# Antibody Fv variants against a Methanobacteriaceae anti-sigma factor kinase

Target, the anti-sigma regulatory factor serine/threonine protein kinase from Methanobacteriaceae: MNSMNFKVEIDELHRLNEFILNELPHEDFMVNLIVEEIFVNIVNYSQTEYIIVNLDYKEPNLTIEFVDNGIEFNPLSKEDYEAPDSIEDAKIGGLGIHLTKEIADELDYHYEDGENHLMIVKKVE

Starting Fv, heavy (HC) and light (LC) variable domains: VH: QVQLVQSGAEVKKPGASVKVSCKAFGYTFTNYTIHWVRQAPGQGLEWVGWISPKYDVTNYAQKFQGRVTMTRDTSISTAYMELSRLRSDDTAVYYCARRGGETNPLDIWGQGTMVTVSS VL: DIQMTQSPSSVSASVGDRVTIACRASESVIKKLNWYQQRPGKAPQLLIYAASRLHSGVPSRFSGSGSGTDFTLTINSLQPEDFATYYCQQSKRAPYTFGGGTKLEIK

The predicted pose of the binder on its target:
């Protein structure tokens, strides 16, 4: 399992993408989509001091865990993202959690000791 | 009782380094980030950076990047700030403070450590 | 960096007066705005967090208000122990900058 700290800034996404790619045999579009949506969501809304990403690749499964110390927020419990009212709402990232639920093989969220923990398992093919 | 206790005053020459300690009491040290804030004589407060004792990760103000190092020893619930290549304008009281709950207030402060840099 | 501007830099007032201190952020900090009191020769102490919430043990004569860029600390019925310097701080995004301070002096 590899761990990396990221600043709470959108520009850090390139470091995150490199971190993930270094753990995989090849680039995976669905992994990139999930990771980008979750990371951008944390940067914009969590009000956290730090973002920790833990990776564990055991072929064919990648486990990704996002940890932050922001406001308690379970993105998996948002019902208002099930169906967007317009394409413009979808473009603002309102579908990110919805898409994550559809394409991730496993999802788990919990809040413990002042931290949000979001775990995603995705098969990389 | 929850408190932060800092090491004693230091007098240093320009070009030297100083290491200030901050020991935590009465709470789970690894559950809170420790911030460092300084105050030059007669002046306001300036944020230096923070450390997460749990993860040993840091964030420094750009002004101090390359000169400051924050560390911790979780076995004795102690955070450290080391400032290198000291200049006379680094003369200040250095505070450690714990980040508290909602909206990230600095809810517990150490008593401060005076660092004097003189030639 | 988010600049924090406090006004006034100093104020003289009498015991029993109402004092208002302003803090302005260079961009919205939502409600991530804290106030600290620093008595002469002492460490700062948290007074108000989340713009308007009183820290435990803080007298009710202190209040905070505002959201976004404009914030106010108010002291109703000033007491002798309120003789101190007051700082605002944004906690939205590092570096977590402070205002320049407001020194409150009793006439």
């Amino acid at each position: 399992m590899n761990s990396m700290n990221f600043k709470v800034e959108i520009d850090e996404l390139h470091r995150l993408n490199e971190f993930i790619l270094n753990e995989l045999p090849h680039e995976d579009f669905m992994v990139n989509l999930i990771v980008e949506e979750i990371f951008v969501n944390i940067v914009n809304y969590s009000q956290t001091e730090y973002i920790i990403v833990n990776l564990d690749y055991k072929e064919p499964n990648l486990t990704i865990e996002f940890v932050d110390n922001g406001i308690e927020f379970n993105p998996l419990s948002k019902e208002d993202y099930e169906a967007p009212d317009s394409i413009e709402d979808a473009k603002i990232g309102g579908l990110g959690i919805h898409l994550t639920k559809e394409i991730a093989d496993e999802l788990d969220y919990h809040y413990e000791d002042g931290e949000n923990h979001l775990m995603i398992v995705k098969k990389v093919e | 009782q929850v408190q932060l206790v800092q090491s004693g005053a230091e007098v240093k020459k320009p070009g030297a380094s100083v290491k200030v300690s901050c020991k935590a009491f009465g709470y789970t040290f690894t559950n809170y980030t420790i911030h460092w804030v300084r105050q030059a004589p007669g002046q306001g407060l300036e944020w230096v950076g923070w450390i997460s004792p749990k993860y040993d990760v840091t964030n420094y103000a750009q002004k101090f990047q390359g000169r400051v190092t924050m560390t911790r020893d979780t076995s004795i619930s102690t955070a450290y700030m080391e400032l290198s290549r000291l200049r006379s304008d680094d003369t200040a009281v250095y505070y450690c403070a714990r980040r508290g709950g909602e909206t990230n207030p600095l809810d517990i402060w150490g008593q401060g450590t005076m660092v004097t840099v003189s030639s | 960096d988010i600049q924090m501007t406090q006004s006034p830099s100093s104020v003289s007032a009498s015991v029993g007066d109402r004092v208002t201190i302003a803090c302005r952020a260079s961009e919205s900090v939502i409600k991530k705005l804290n106030w600290y009191q620093q008595r002469p020769g002492k460490a700062p102490q948290l007074l108000i967090y989340a713009a308007s919430r009183l820290h435990s043990g803080v007298p009710s004569r202190f209040s905070g208000s505002g959201s976004g860029t404009d914030f106010t600390l108010t002291i109703n019925s000033l007491q002798p122990e309120d003789f101190a310097t007051y700082y605002c701080q944004q906690s939205k995004r590092a570096p977590y900058t402070f205002g320049g301070g407001t020194k409150l002096e009793i006439k």

The site took in target strand residues Asn5, Ile52, Val67, Tyr111 and Glu115, along with the loop stretches Gln47 to Tyr50, Asn69 to Glu72, and Asp113 to Gly114. Numbering is sequential along each chain and follows no antibody scheme. All structures and binding effects described here were computed, and none was measured.

In the starting design, target Glu49 lay among HC Thr33, His35, Trp50 and Arg99. HC Thr33, Trp50 and Tyr55 met target Tyr50, while HC Lys54 and Tyr55 reached target Glu115. Elsewhere, HC Asn31 rested against target Asp113, HC Val57 against target Asn5, and LC Lys32 against target Gln47. Each round edited the parent, meaning the best-ranked design up to that point, and was compared with it.

Round 1. The edit was HC Tyr55→Gly in CDR-H2, where the tyrosine had lain against target Tyr50, Ile52 and Glu115 and hydrogen-bonded to that glutamate. For the Fv in complex with the target, this was predicted to be a strongly affinity-reducing change, and the starting design remained the parent. The variant could not be placed reliably on the target. Glycine offers neither a ring to cover the nonpolar surface nor a hydroxyl for the carboxylate, which probably accounted for the loss.

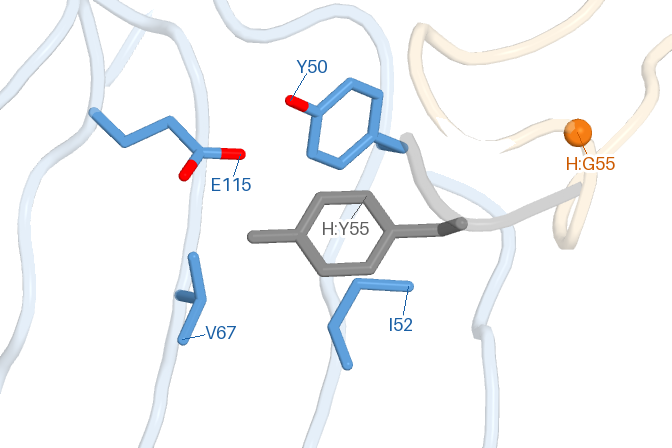
HC Tyr55→Gly, with the old side chain in gray, the new residue in orange, and target Tyr50, Ile52, Val67 and Glu115 in blue. These views use one predicted model apiece and draw its polar contacts as dashes; some don't hold up in repeat predictions, and the text doesn't count them.

Round 2. HC Val57→Phe in CDR-H2 was paired with HC Arg99→Thr in CDR-H3. The valine had touched target Asn5, while the arginine had lain along target Glu49, formed a salt bridge with it and hydrogen-bonded to the backbone of target Asn69. What the pair produced was much weaker predicted binding, and neither edit was kept. No dependable bound structure emerged. Threonine is too short to replace the arginine and carries no charge, but the bulkier phenylalanine may also have interfered, and the effects could not be separated.

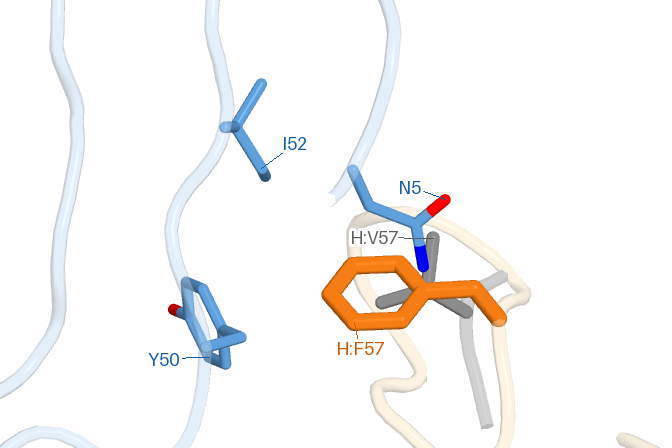
HC Val57→Phe with target Asn5, Tyr50 and Ile52.

Round 3. LC Tyr96→Gly removed a CDR-L3 side chain that had only grazed target Glu49. The prediction was that, if this edit were made, binding would be severely compromised, so the parent stood. The variant's position on the target was uncertain, and so faint a contact did not explain so large a loss. This part of CDR-L3 commonly sits where the variable domains meet, so the ring may have braced the HC residues around target Glu49.

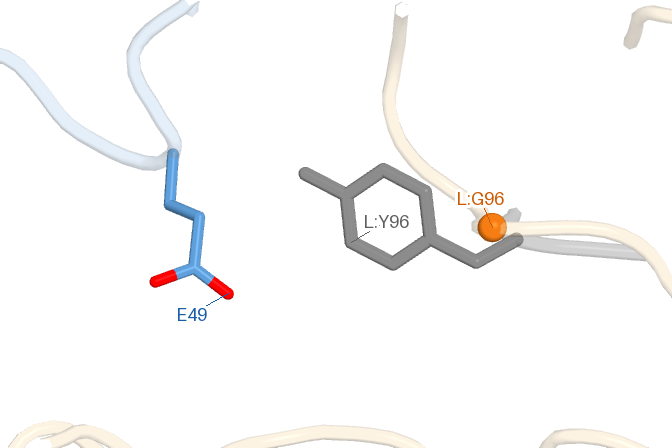
LC Tyr96→Gly with target Glu49.

Round 4. HC Arg99→Glu reversed the charge of the residue that had paired with target Glu49 and bonded to the backbone of target Asn69. It was computed to be a sharply affinity-reducing change and was dropped. No well-defined complex was obtained. The likely cause was that a carboxylate here would repel target Glu49 and could not donate a hydrogen bond to a backbone carbonyl. A need for arginine's charge and reach would also fit the threonine variant of round 2.

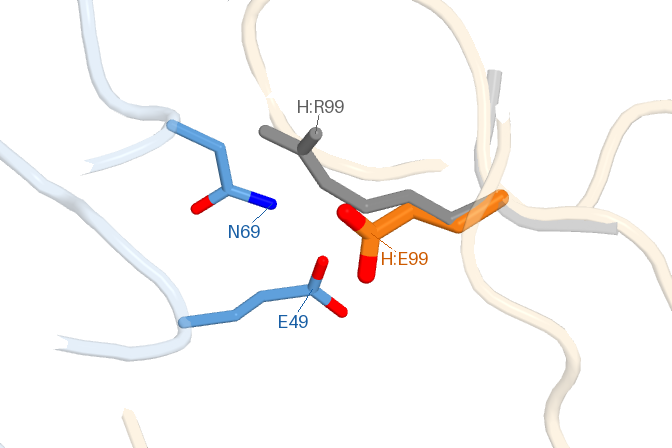
HC Arg99→Glu with target Glu49 and Asn69.

Round 5. HC Tyr55→Val came with HC Thr58→Val, both in CDR-H2. The tyrosine had covered target Tyr50, Ile52 and Glu115, whereas the threonine had made no lasting contact with the target. Together the edits produced far weaker modelled binding, leaving the parent unchanged. The bound arrangement was too uncertain to show new contacts. Valine lacks the length and hydroxyl of tyrosine, so a loss at HC position 55 would agree with round 1, although an effect of the second edit on the loop could not be excluded.

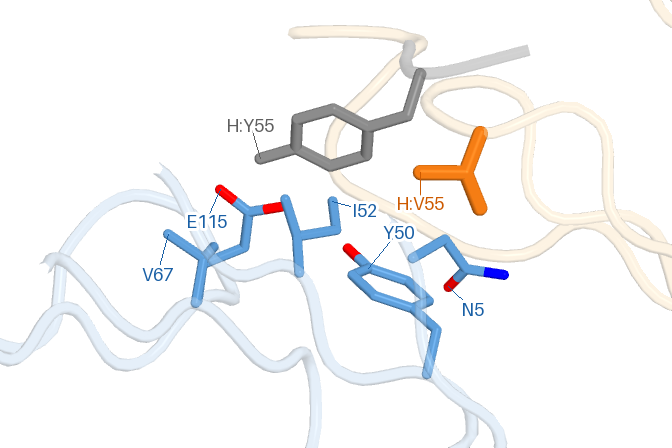
HC Tyr55→Val with target Asn5, Tyr50, Ile52, Val67 and Glu115.

Round 6. HC Tyr55→Leu, made alone, put a sizeable aliphatic side chain where the tyrosine had met target Tyr50 and Ile52 and bonded to target Glu115. With this edit, binding was expected to be badly compromised, and it was not carried forward. The Fv had no convincing placement on the target. Hydrophobicity alone was apparently not enough, and the position seemed to need the flat ring, the hydroxyl or both.

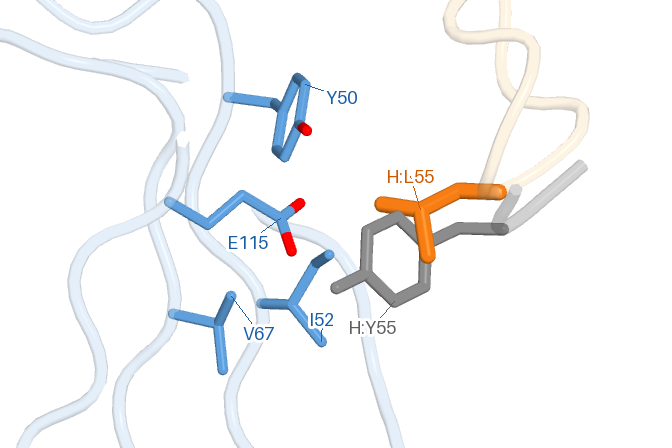
HC Tyr55→Leu with target Tyr50, Ile52, Val67 and Glu115.

Round 7. HC Gly101→His added a side chain at a CDR-H3 position that had had no consistent contact with the target. In the modelled complex this was a strongly affinity-enhancing change, and the variant became the parent. The histidine settled against target Gly114. A glycine in the target leaves its backbone accessible, and a flat, polar ring probably suited that uncovered surface. Replacing the HC glycine may also have made CDR-H3 less flexible.

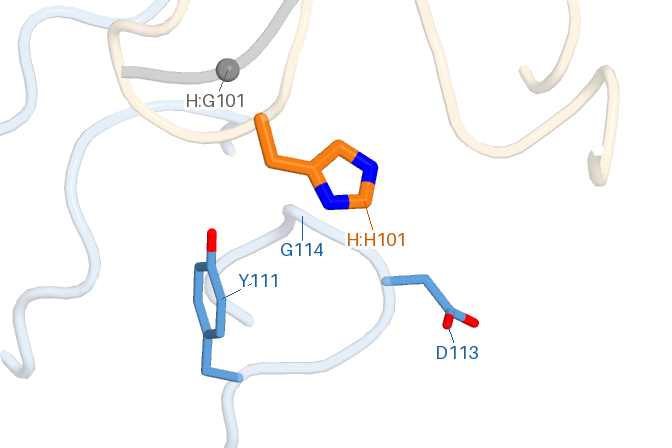
HC Gly101→His with target Tyr111, Asp113 and Gly114.

Round 8. HC Trp50→Asp replaced the CDR-H2 indole that had pressed against target Glu49 and Tyr50. What it produced was much weaker predicted binding, so the round 7 design stayed the parent. No trustworthy binding geometry was found. Aspartate would remove a broad packing surface and also bring negative charge near target Glu49, and either could have been responsible.

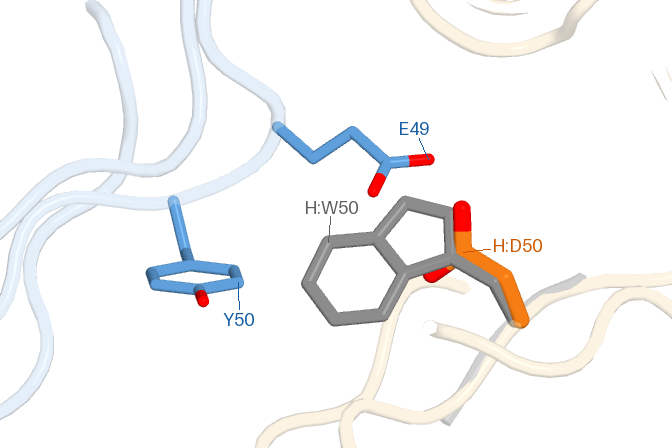
HC Trp50→Asp with target Glu49 and Tyr50.

Round 9. HC Asn31→Asp in CDR-H1 was combined with HC Val57→Leu. The asparagine had rested on target Asp113 and the valine on target Asn5. If both edits were made, binding was predicted to be compromised, and the pair was set aside. HC Asp31 still touched target Asp113, now placing like charges close together, while HC Leu57 reached target Tyr50 as well as Asn5. Repulsion between the aspartates was the more plausible cause, though neither edit was tested alone.

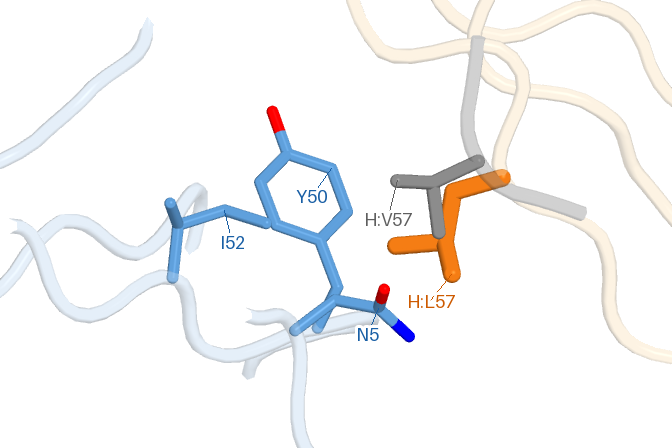
HC Val57→Leu with target Asn5, Tyr50 and Ile52.

Round 10. HC Tyr55→Thr was made together with LC Ile30→Tyr in CDR-L1. The HC tyrosine had engaged target Tyr50, Ile52 and Glu115, and the isoleucine had just brushed target Gln47. The combination was computed to be heavily affinity-reducing, and the parent was retained. The variant's contacts could not be assigned with confidence. Threonine has a hydroxyl, but probably too near the backbone to reach target Glu115. That fitted the other replacements of HC Tyr55, while the share of the LC edit remained unknown.

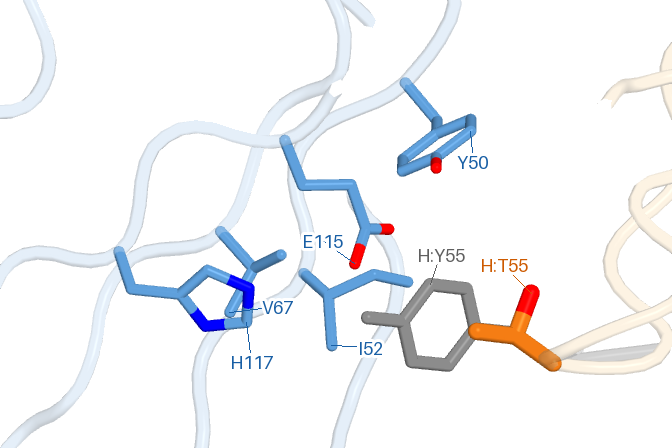
HC Tyr55→Thr with target Tyr50, Ile52, Val67, Glu115 and His117.

Round 11. HC Lys54→Phe exchanged the CDR-H2 lysine that had formed a salt bridge with target Glu115 for an aromatic residue. The edit produced far weaker computed binding and was discarded. Modelling gave no clear bound orientation. A nonpolar ring cannot balance a carboxylate, so the lost charge pairing was the likely reason.

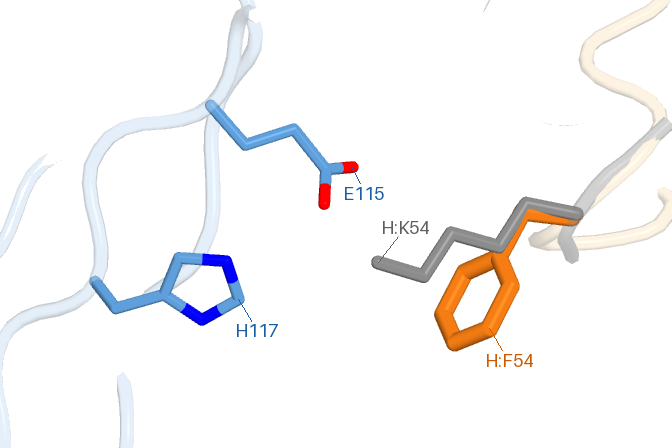
HC Lys54→Phe with target Glu115 and His117.

Round 12. HC His35→Lys altered the CDR-H1 residue that had hydrogen-bonded to target Glu49. Were this edit made, binding would be expected to suffer greatly, and the parent stayed as it was. There was no reliable complex to inspect. Although lysine complements glutamate in charge, its long, flexible chain may have fitted poorly in the space of a compact ring, and it would have added positive charge near HC Arg99.

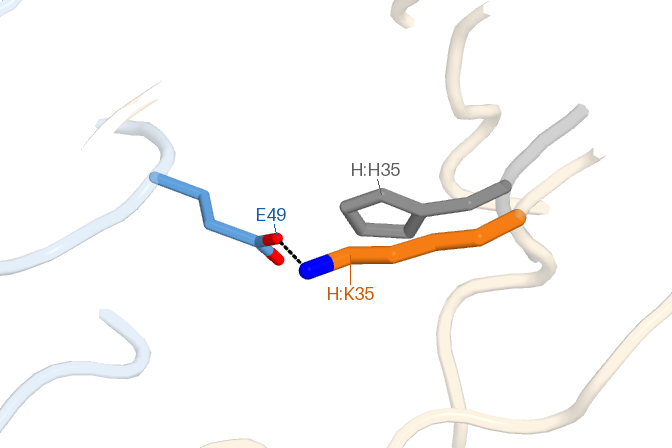
HC His35→Lys with target Glu49.

Round 13. HC Val57→Leu was paired this time with HC Asn104→Lys in CDR-H3. The valine had touched target Asn5, and the asparagine had had no persistent partner on the target. What the pair produced was tighter predicted binding, and both edits passed into the new parent. HC Leu57 lay against target Asn5 and Tyr50. HC Lys104 made no stable target contact, but nearby HC Glu102 gained a hydrogen bond to the backbone of target Glu72. The wider leucine packing, a shift in CDR-H3 or extra positive charge near an acidic site could each have helped, so neither edit could be credited alone.

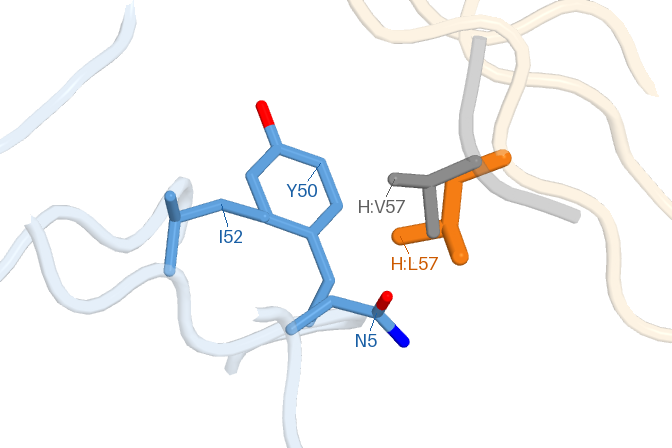
HC Val57→Leu beside target Asn5, Tyr50 and Ile52.

Round 14. LC Lys32→Ala shortened a CDR-L1 side chain that, in the parent, had leaned on target Gln47 and hydrogen-bonded to it. This was predicted to be an affinity-enhancing change, and the variant became the parent. The alanine made only glancing contact with target Gln47, so the local contacts did not explain the gain. Confining and partly desolvating the lysine may have cost more than its hydrogen bond returned.

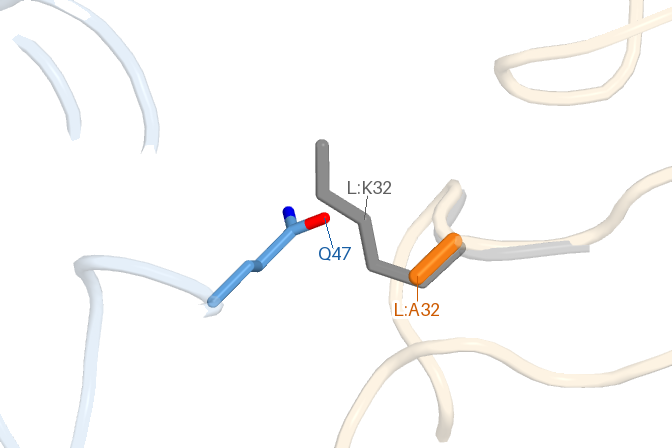
LC Lys32→Ala with target Gln47.

Round 15. HC Asn31→Lys put a positive charge where the asparagine had rested on target Asp113. If this edit were made, binding was expected to be essentially untouched, and the parent was kept. The lysine preserved the packing and added a salt bridge to target Asp113. An ion pair open to water often yields little net benefit, which could explain this result even if a like charge here had been costly in round 9.

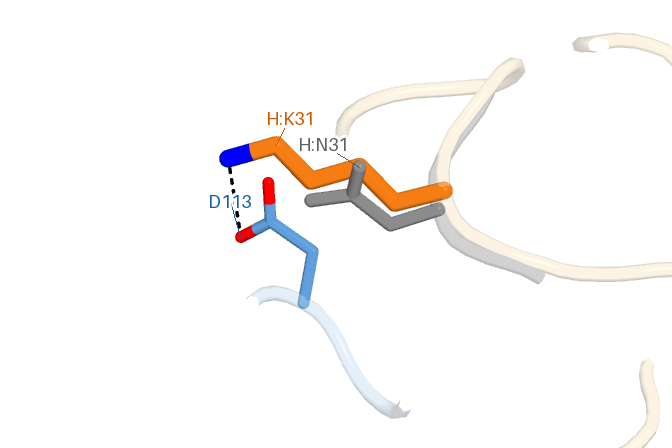
HC Asn31→Lys with target Asp113.

The best design overall was that of round 14, which carried HC Val57→Leu, HC Gly101→His, HC Asn104→Lys and LC Lys32→Ala. It ranked far above the starting design in predicted binding, and its interface was modelled with confidence.

Its sequence: VH: QVQLVQSGAEVKKPGASVKVSCKAFGYTFTNYTIHWVRQAPGQGLEWVGWISPKYDLTNYAQKFQGRVTMTRDTSISTAYMELSRLRSDDTAVYYCARRGHETKPLDIWGQGTMVTVSS VL: DIQMTQSPSSVSASVGDRVTIACRASESVIKALNWYQQRPGKAPQLLIYAASRLHSGVPSRFSGSGSGTDFTLTINSLQPEDFATYYCQQSKRAPYTFGGGTKLEIK

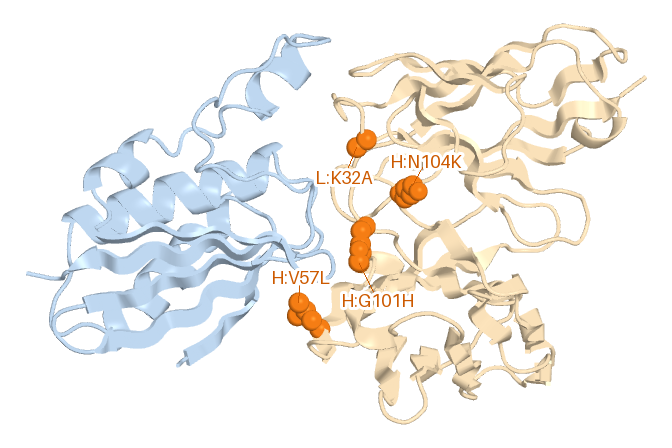
The whole final complex, with the target in pale blue, the Fv in pale orange and the side chains that differ from the start as orange spheres.

Taken together, the predictions favored a binder built around target Glu49 and Glu115 and the packing surface of target Tyr50 and Ile52. At target Glu49 they favored a long cationic side chain in HC Arg99, a compact hydrogen-bonding ring in HC His35, and aromatic bulk in HC Trp50 and LC Tyr96. HC Thr33 also bonded to this glutamate but was never varied. At target Glu115 they favored the positive charge of HC Lys54 together with HC Tyr55, whose ring also covered target Tyr50 and Ile52.

Around that core, the clearest predicted gain came from histidine at HC 101, which lay against target Asp113 and Gly114 in the final design. Alanine was preferred to lysine at LC 32, and HC Leu57 with HC Lys104 was favored as a pair. Asparagine and lysine served about equally at HC 31.

The predictions argued against acidic side chains facing target Glu49 and, less certainly, target Asp113. They also disfavored shrinking the core aromatics, even one with little direct contact, giving up the salt bridge to target Glu115, and trading the histidine at HC 35 for a flexible lysine despite its complementary charge.